User: An arginine ends the target chain, right where a nanobody is modelled to sit. What surrounds it? The target is an archaeal large ribosomal subunit protein uL15/eL18 domain-containing protein.

Target: MERKISKTKIEKRIQRKKDPFLVETIIKLKRTNPEVAKELAKPKRRWPAINLKDLSHVEGDTLVCGKILSAGDLESPKKIVAWSASDRAIEKIKESKGSFISLQEEIKKNPELNGLMVIR

Starting nanobody: QLQLVESGGGLVQAGGSLRLSCTASGFARTMGWFRQGPGKEREFVASINSSGGSTYYADSVKGRFTISRDNAKNTLYLQMNSLKSEDTAVYYCAASRLLSLDGGREEDDYDYWGKGTRVTVSS

This is the structural model for those sequences.
Amino acid sequence: MERKISKTKIEKRIQRKKDPFLVETIIKLKRTNPEVAKELAKPKRRWPAINLKDLSHVEGDTLVCGKILSAGDLESPKKIVAWSASDRAIEKIKESKGSFISLQEEIKKNPELNGLMVIR
Amino acid sequence: QLQLVESGGGLVQAGGSLRLSCTASGFARTMGWFRQGPGKEREFVASINSSGGSTYYADSVKGRFTISRDNAKNTLYLQMNSLKSEDTAVYYCAASRLLSLDGGREEDDYDYWGKGTRVTVSS
């Protein structure tokens, strides 16, 4: 049997979350991008923490289902979306003429997360 | 939704070879193979990303199994050589539309699964 993304599992995991902004984001994404909702519903210890040097090898505008760290540099300008980023990472992204936007802000105008290479 | 259909399983003698295929109904950025042997938990076998073709293998199959994919046909392959009785299992194709930079080694890294194809290695 082909396996589909379990919205029930996402709902059970939401009940354990204490951050109301995260819960709201997952609920919105459950309808529009359930793959990303599933990633955010995981325990935070399972979220990726990805350095800028690792993002330089990924082409195009990018969504990280976790946190951006500051090691290395972004070698070309691109839009980076993530749940969070260190202050130094945000500075380096701007220095490389790229942009950073939080996932909470991104879904306001892009609820389906179109145009982003999604990394887990 | 992404549908996955495996094929190529069968009965083979130890030391022999089999090639498994998995056809996806659409493009997936990460694809992998898992297997479940008799009385065992399902375990990771191999995975491959669409960009750059990076491949990852469980230690138990390194050097004997080769994962590959044909992106134009949305087809994933597993070439299994030097088969052992321990390789007897149902092999599952798995996929995600998300890119896994560290390789998709966990079941929870995949969103879509095939029904599996049975491989039996006789001694």

Model: That is target Arg120, numbering each chain sequentially rather than by an antibody scheme. Around it the target offers hydrophobic Val118 and Ile119, acidic Glu35 and Glu39, and a basic patch including Lys38, Lys42 and Arg46. The nanobody meets them mainly through residues 96 to 112. All structures and outcomes here are computed predictions, not experimental measurements.

User: What does p.Arg29Asn + p.Tyr110Leu do for the nanobody?

Model: It scores above the start and becomes the baseline. Binder position 29 keeps only a glancing contact with target Met117, while Leu110 preserves the backbone hydrogen bond to target Lys38. These contacts don't explain the gain.

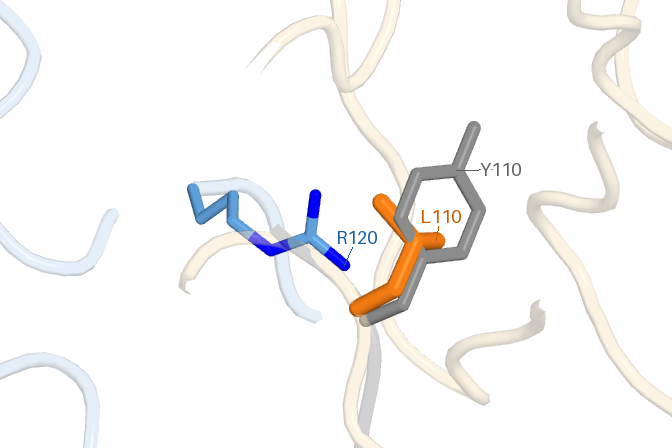
Mutation p.Tyr110Leu near target Arg120, with the old side chain gray, the new one orange and target residues blue. Dashes in these pictures mark polar contacts in a single prediction; only those that persist from model to model count as bonds in the text.

User: And p.Leu99Ile + p.Ser100Ala?

Model: This variant scores below the baseline. Binder Ile99 keeps the backbone bonds to target Val118 and Arg120 but trades target Val58 for Met117, and Ala100 still rests against Arg120. Isoleucine's earlier branch may fit less well, though either mutation could be responsible.

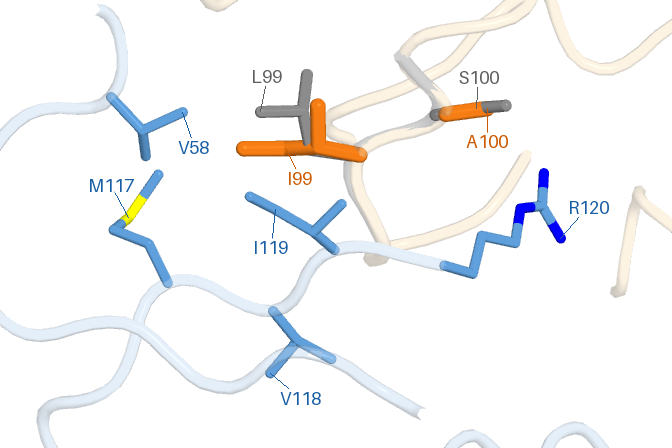
Mutations p.Leu99Ile + p.Ser100Ala with target Val58 and Met117 through Arg120.

User: What about p.Asp102Gly?

Model: It scores below the baseline. Neither residue steadily touches the target, yet binder Asp108 loses its salt bridges to target Lys9 and Arg13. Glycine's flexibility may unsettle the loop.

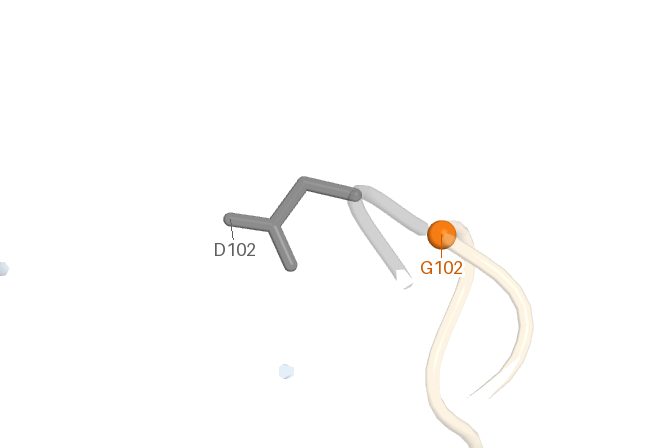
Mutation p.Asp102Gly, with no target residue near enough to draw.

User: How does p.Ser100Glu + p.Tyr112Asp score?

Model: Far below the baseline, and the nanobody cannot be placed reliably. Binder Ser100 lay against target Arg120, and Tyr112 hydrogen-bonded to target Glu35. An aspartate facing that glutamate could be repelled, but the two mutations' effects aren't separated.

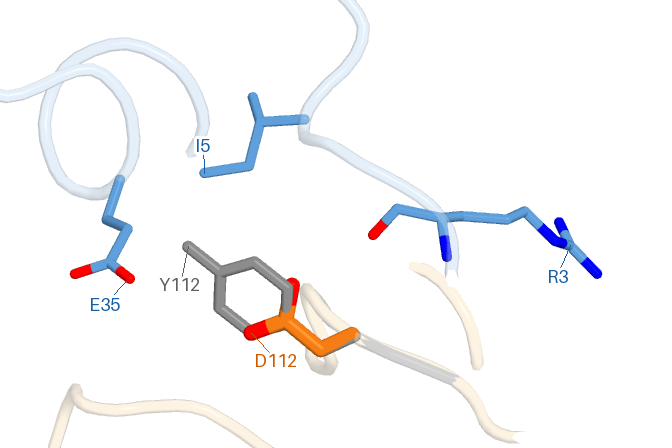
Mutation p.Tyr112Asp laid onto the earlier pose, with target Arg3, Ile5 and Glu35.

User: And p.Ser96Ala + p.Asp108Glu?

Model: That pair scores far below the baseline, with no dependable model of the complex. Alanine lacks the hydroxyl that bonded to target Arg120. Glutamate lengthens a side chain that bridged target Lys9, Arg13, Lys38 and Arg46, perhaps misplacing its charge.

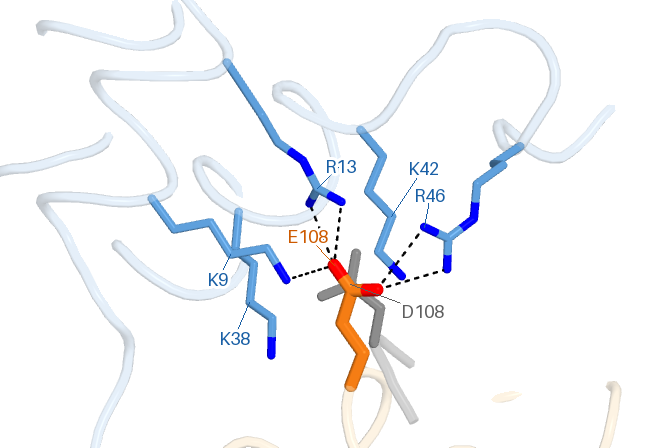
Mutation p.Asp108Glu among target Lys9, Arg13, Lys38, Lys42 and Arg46.

User: What happens with p.Ser51Val + p.Leu98Val?

Model: The variant scores above the baseline, so both mutations carry forward. Binder position 51 only grazes target Met117 either way. Val98 gives up target Glu35 and picks up Ile119, while binder Ser100 and the Leu101 backbone gain hydrogen bonds to target Arg120. The smaller side chain at 98 may let the loop settle closer, though neither mutation is tested alone.

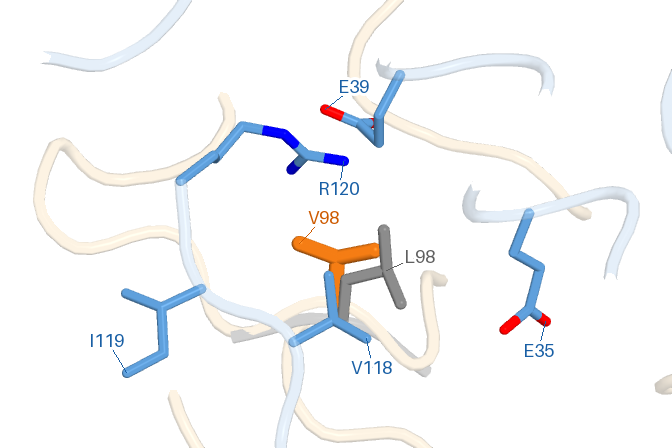
Mutation p.Leu98Val with target Glu35, Glu39 and Val118 through Arg120.

User: How about p.Val98Leu + p.Asp108Glu?

Model: It scores below the baseline. Binder Glu108 keeps the salt bridges, but with leucine back at 98, binder Leu101 loses its backbone bond to target Arg120. Binder Asp109 also parts from target Arg46. This fits a preference for valine without proving it.

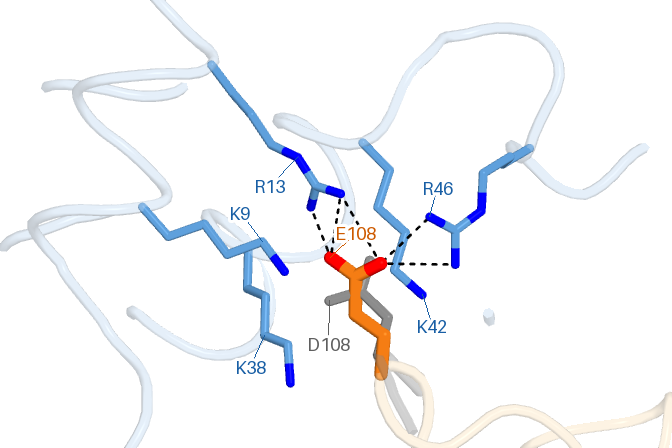
Mutation p.Asp108Glu beside target Lys9, Arg13, Lys38, Lys42 and Arg46.

User: What does p.Leu99Lys do?

Model: Lysine here scores far below the baseline. The backbone bonds survive, but the side chain leaves target Val58 and Ile119 for Met117. That hydrophobic surface probably offers little to compensate for burying a charge.

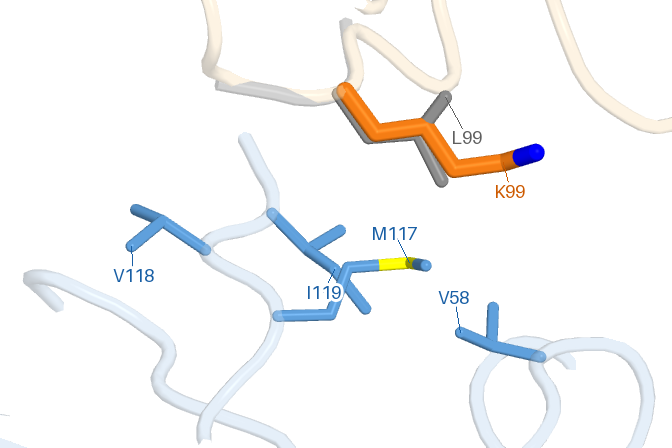
Mutation p.Leu99Lys with target Val58 and Met117 through Ile119.

User: And p.Leu99Thr + p.Ser100Arg?

Model: Together they score far below the baseline, leaving the binding arrangement uncertain. Threonine may be too short and polar to cover target Val58 and Ile119, and arginine would put positive charge beside target Arg120.

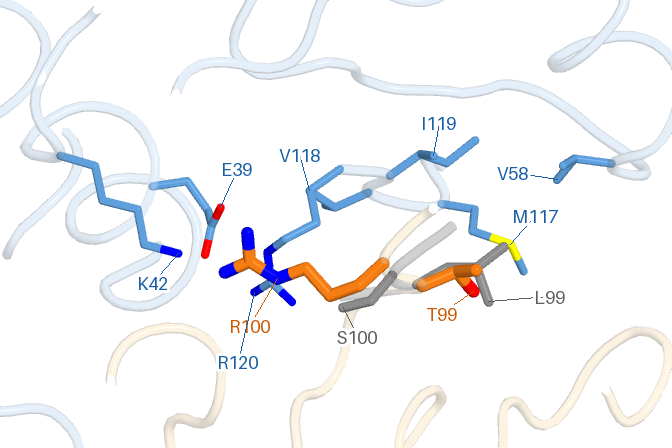
Mutations p.Leu99Thr + p.Ser100Arg laid onto the earlier pose, near target Glu39, Lys42, Val58, Ile119 and Arg120.

User: Where does p.Leu99Gly + p.Asp108Ala score?

Model: Far below the baseline, with no trustworthy placement. It strips away both the leucine that covered target Val58 and Ile119 and the carboxylate that paired with target Lys9, Arg13 and Arg46. Either loss could matter.

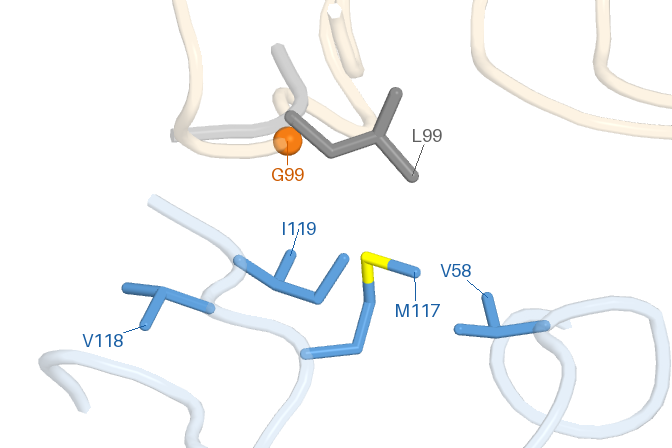
Mutation p.Leu99Gly with target Val58 and Met117 through Ile119.

User: What about p.Leu101Arg?

Model: This one scores below the baseline. Arginine keeps the contacts with target Ile50 and Ile119 and adds a salt bridge to target Asp54, but binder Leu99 slips off target Val58. The new charge pair apparently doesn't repay the disturbed packing.

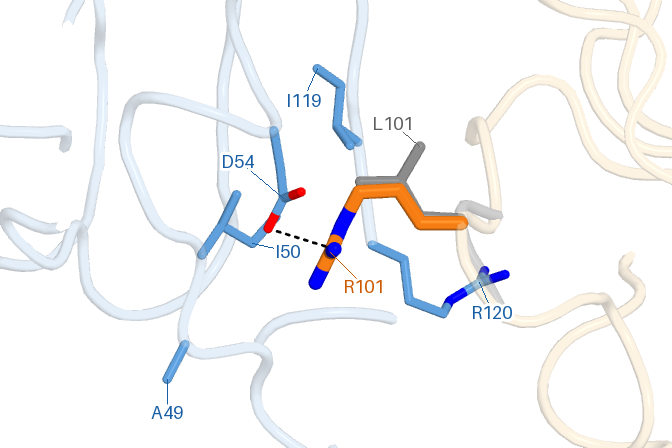
Mutation p.Leu101Arg with target Ile50, Asp54, Ile119 and Arg120.

User: And p.Arg97Glu?

Model: The charge reversal scores far below the baseline, and no reliable complex emerges. Binder Arg97 formed a salt bridge with target Glu35, so glutamate likely turns attraction into repulsion.

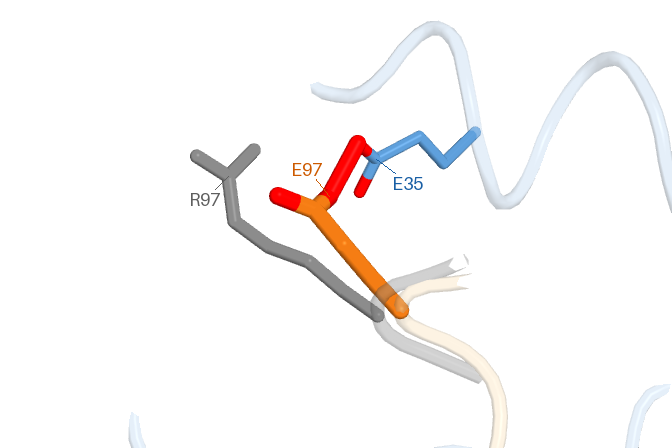
Mutation p.Arg97Glu beside target Glu35.

User: How does p.Asp109Asn + p.Tyr112Met fare?

Model: It scores far below the baseline. Neutral Asn109 loses the salt bridges to target Lys42 and Arg46, and Met112 finds no lasting contact where tyrosine bonded to target Glu35. Binder Asp108 also loses target Lys9 and Arg13, suggesting the disturbance spreads.

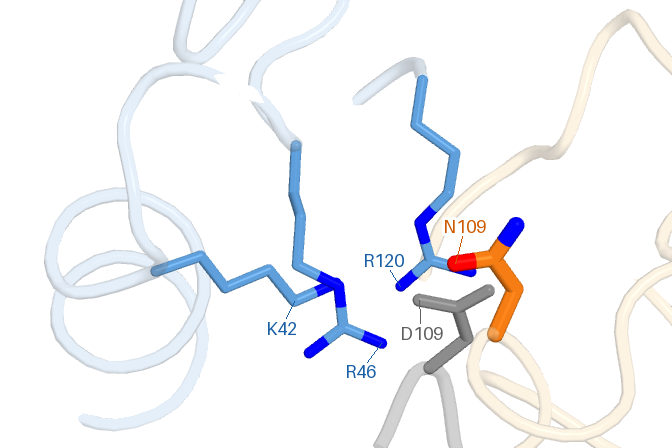
Mutation p.Asp109Asn with target Lys42, Arg46 and Arg120.

User: And p.Asp108Asn + p.Asp109Thr?

Model: The variant scores far below the baseline and has no dependable pose. Both aspartates paired with the target's basic patch, and polar but uncharged replacements probably cannot supply that attraction.

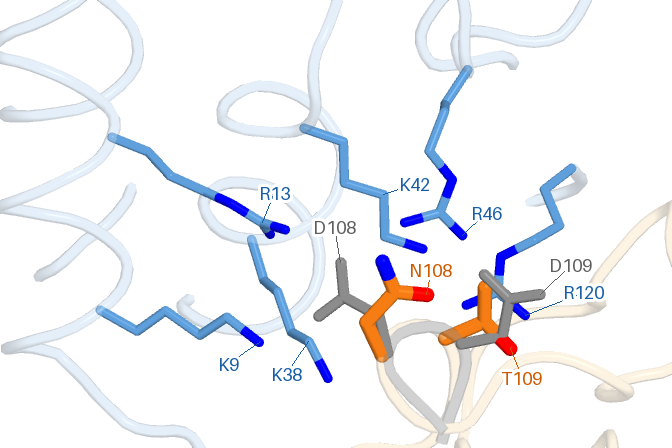
Mutations p.Asp108Asn + p.Asp109Thr laid onto the earlier pose, with target Lys9, Arg13, Lys38, Lys42, Arg46 and Arg120.

User: What about p.Asn49Leu?

Model: It scores far above the baseline and is kept. Neither residue makes steady contact with the target. Elsewhere, binder Arg42 now touches target Met1, and binder Asp111 no longer sits near the like charge of target Glu35. Leucine might support the binding loop from within the nanobody, but the contacts don't establish why the gain is so large.

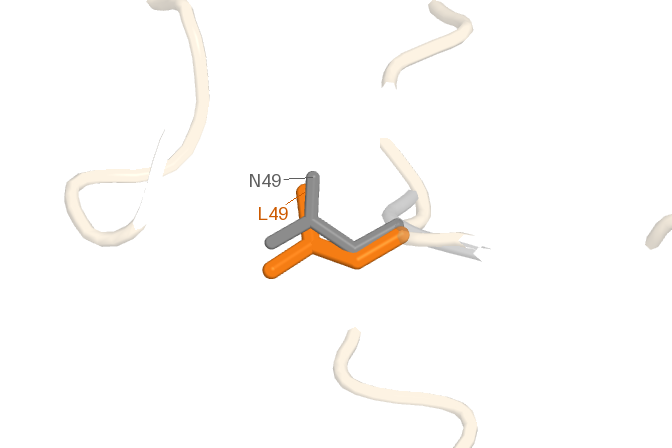
Mutation p.Asn49Leu, with no target residue near enough to draw.

User: How does p.Ser100Lys score?

Model: Far below the new baseline. Lysine gains a salt bridge to target Glu39 but loses serine's hydrogen bond to target Arg120, and its charge sits near both that arginine and target Lys42. Binder Asp109 also loses its backbone bond to Arg120. Repulsion and crowding plausibly outweigh the new bridge.

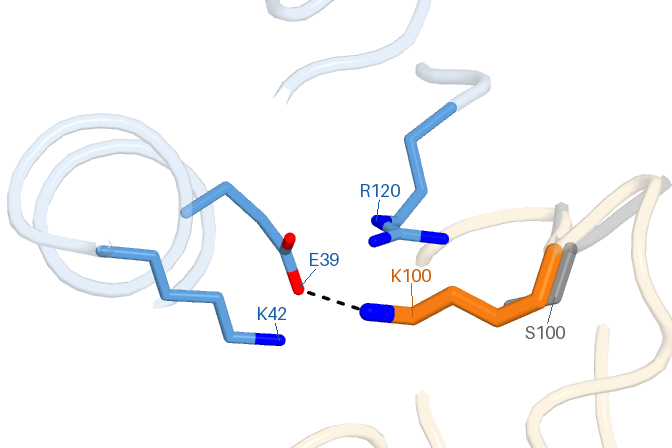
Mutation p.Ser100Lys with target Glu39, Lys42 and Arg120.

User: And p.Val98Trp + p.Tyr112Asp?

Model: That combination scores far below the baseline. Tryptophan reaches target Glu35 and Val36 but leaves Ile119, while Asp112 drops tyrosine's contacts with target Lys4, Ile5 and Glu35. The added bulk, the lost tyrosine or both may be at fault.

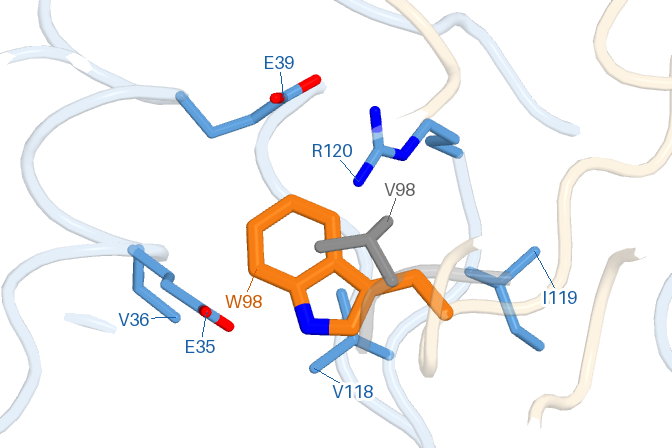
Mutation p.Val98Trp with target Glu35, Val36, Glu39 and Val118 through Arg120.

User: What does p.Asp109Asn do alone?

Model: Alone, it scores below the baseline. Salt bridges to target Lys42, Arg46 and Arg120 give way to a hydrogen bond with Lys42, while the backbone bond to Arg120 remains. Since the two side chains are nearly the same shape, charge is the likely difference.

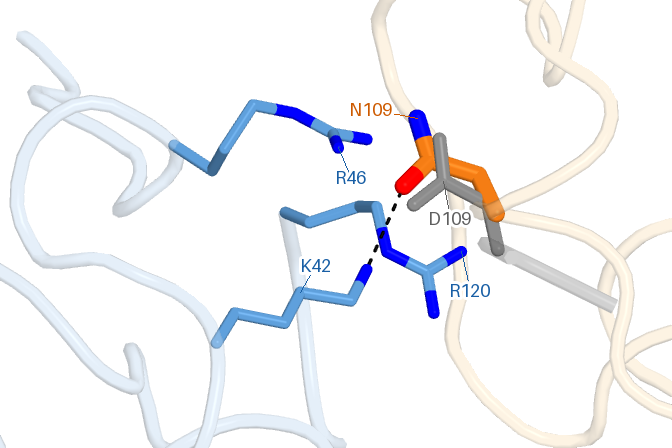
Mutation p.Asp109Asn beside target Lys42, Arg46 and Arg120.

User: Which design is best overall?

Model: The one carrying p.Arg29Asn + p.Asn49Leu + p.Ser51Val + p.Leu98Val + p.Tyr110Leu. It scores far above the start, and its interface is predicted with confidence.

Final nanobody: QLQLVESGGGLVQAGGSLRLSCTASGFANTMGWFRQGPGKEREFVASILSVGGSTYYADSVKGRFTISRDNAKNTLYLQMNSLKSEDTAVYYCAASRVLSLDGGREEDDLDYWGKGTRVTVSS

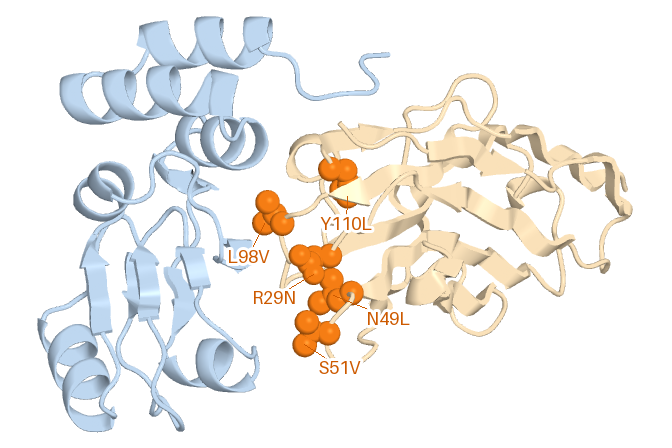
The final complex, with the target pale blue, the binder pale orange and side chains that differ from the start as orange spheres.

User: So what does this target want from a binder?

Model: The predictions favor a loop that pairs its backbone with the target's last residues, through binder positions 99 and 101. Leucine suits both, covering target Ile50, Val58 and Ile119. Beside them, the best design has compact Val98 and small Ser100, which hydrogen-bonds to target Arg120.

They also favor matched charges: binder Asp108 and Asp109 against the basic patch, and binder Arg97 against target Glu35. Binder Tyr112 bonds to that glutamate too and seems worth keeping, although it is only ever replaced alongside another mutation. Away from direct contact, leucine is favored over asparagine at binder position 49.

They disfavor positive charge at binder positions 99 to 101, an acid at 97, glycine at 102 and neutralizing the aspartate pair. A new salt bridge does not appear worth disturbing the fit around the target's final arginine.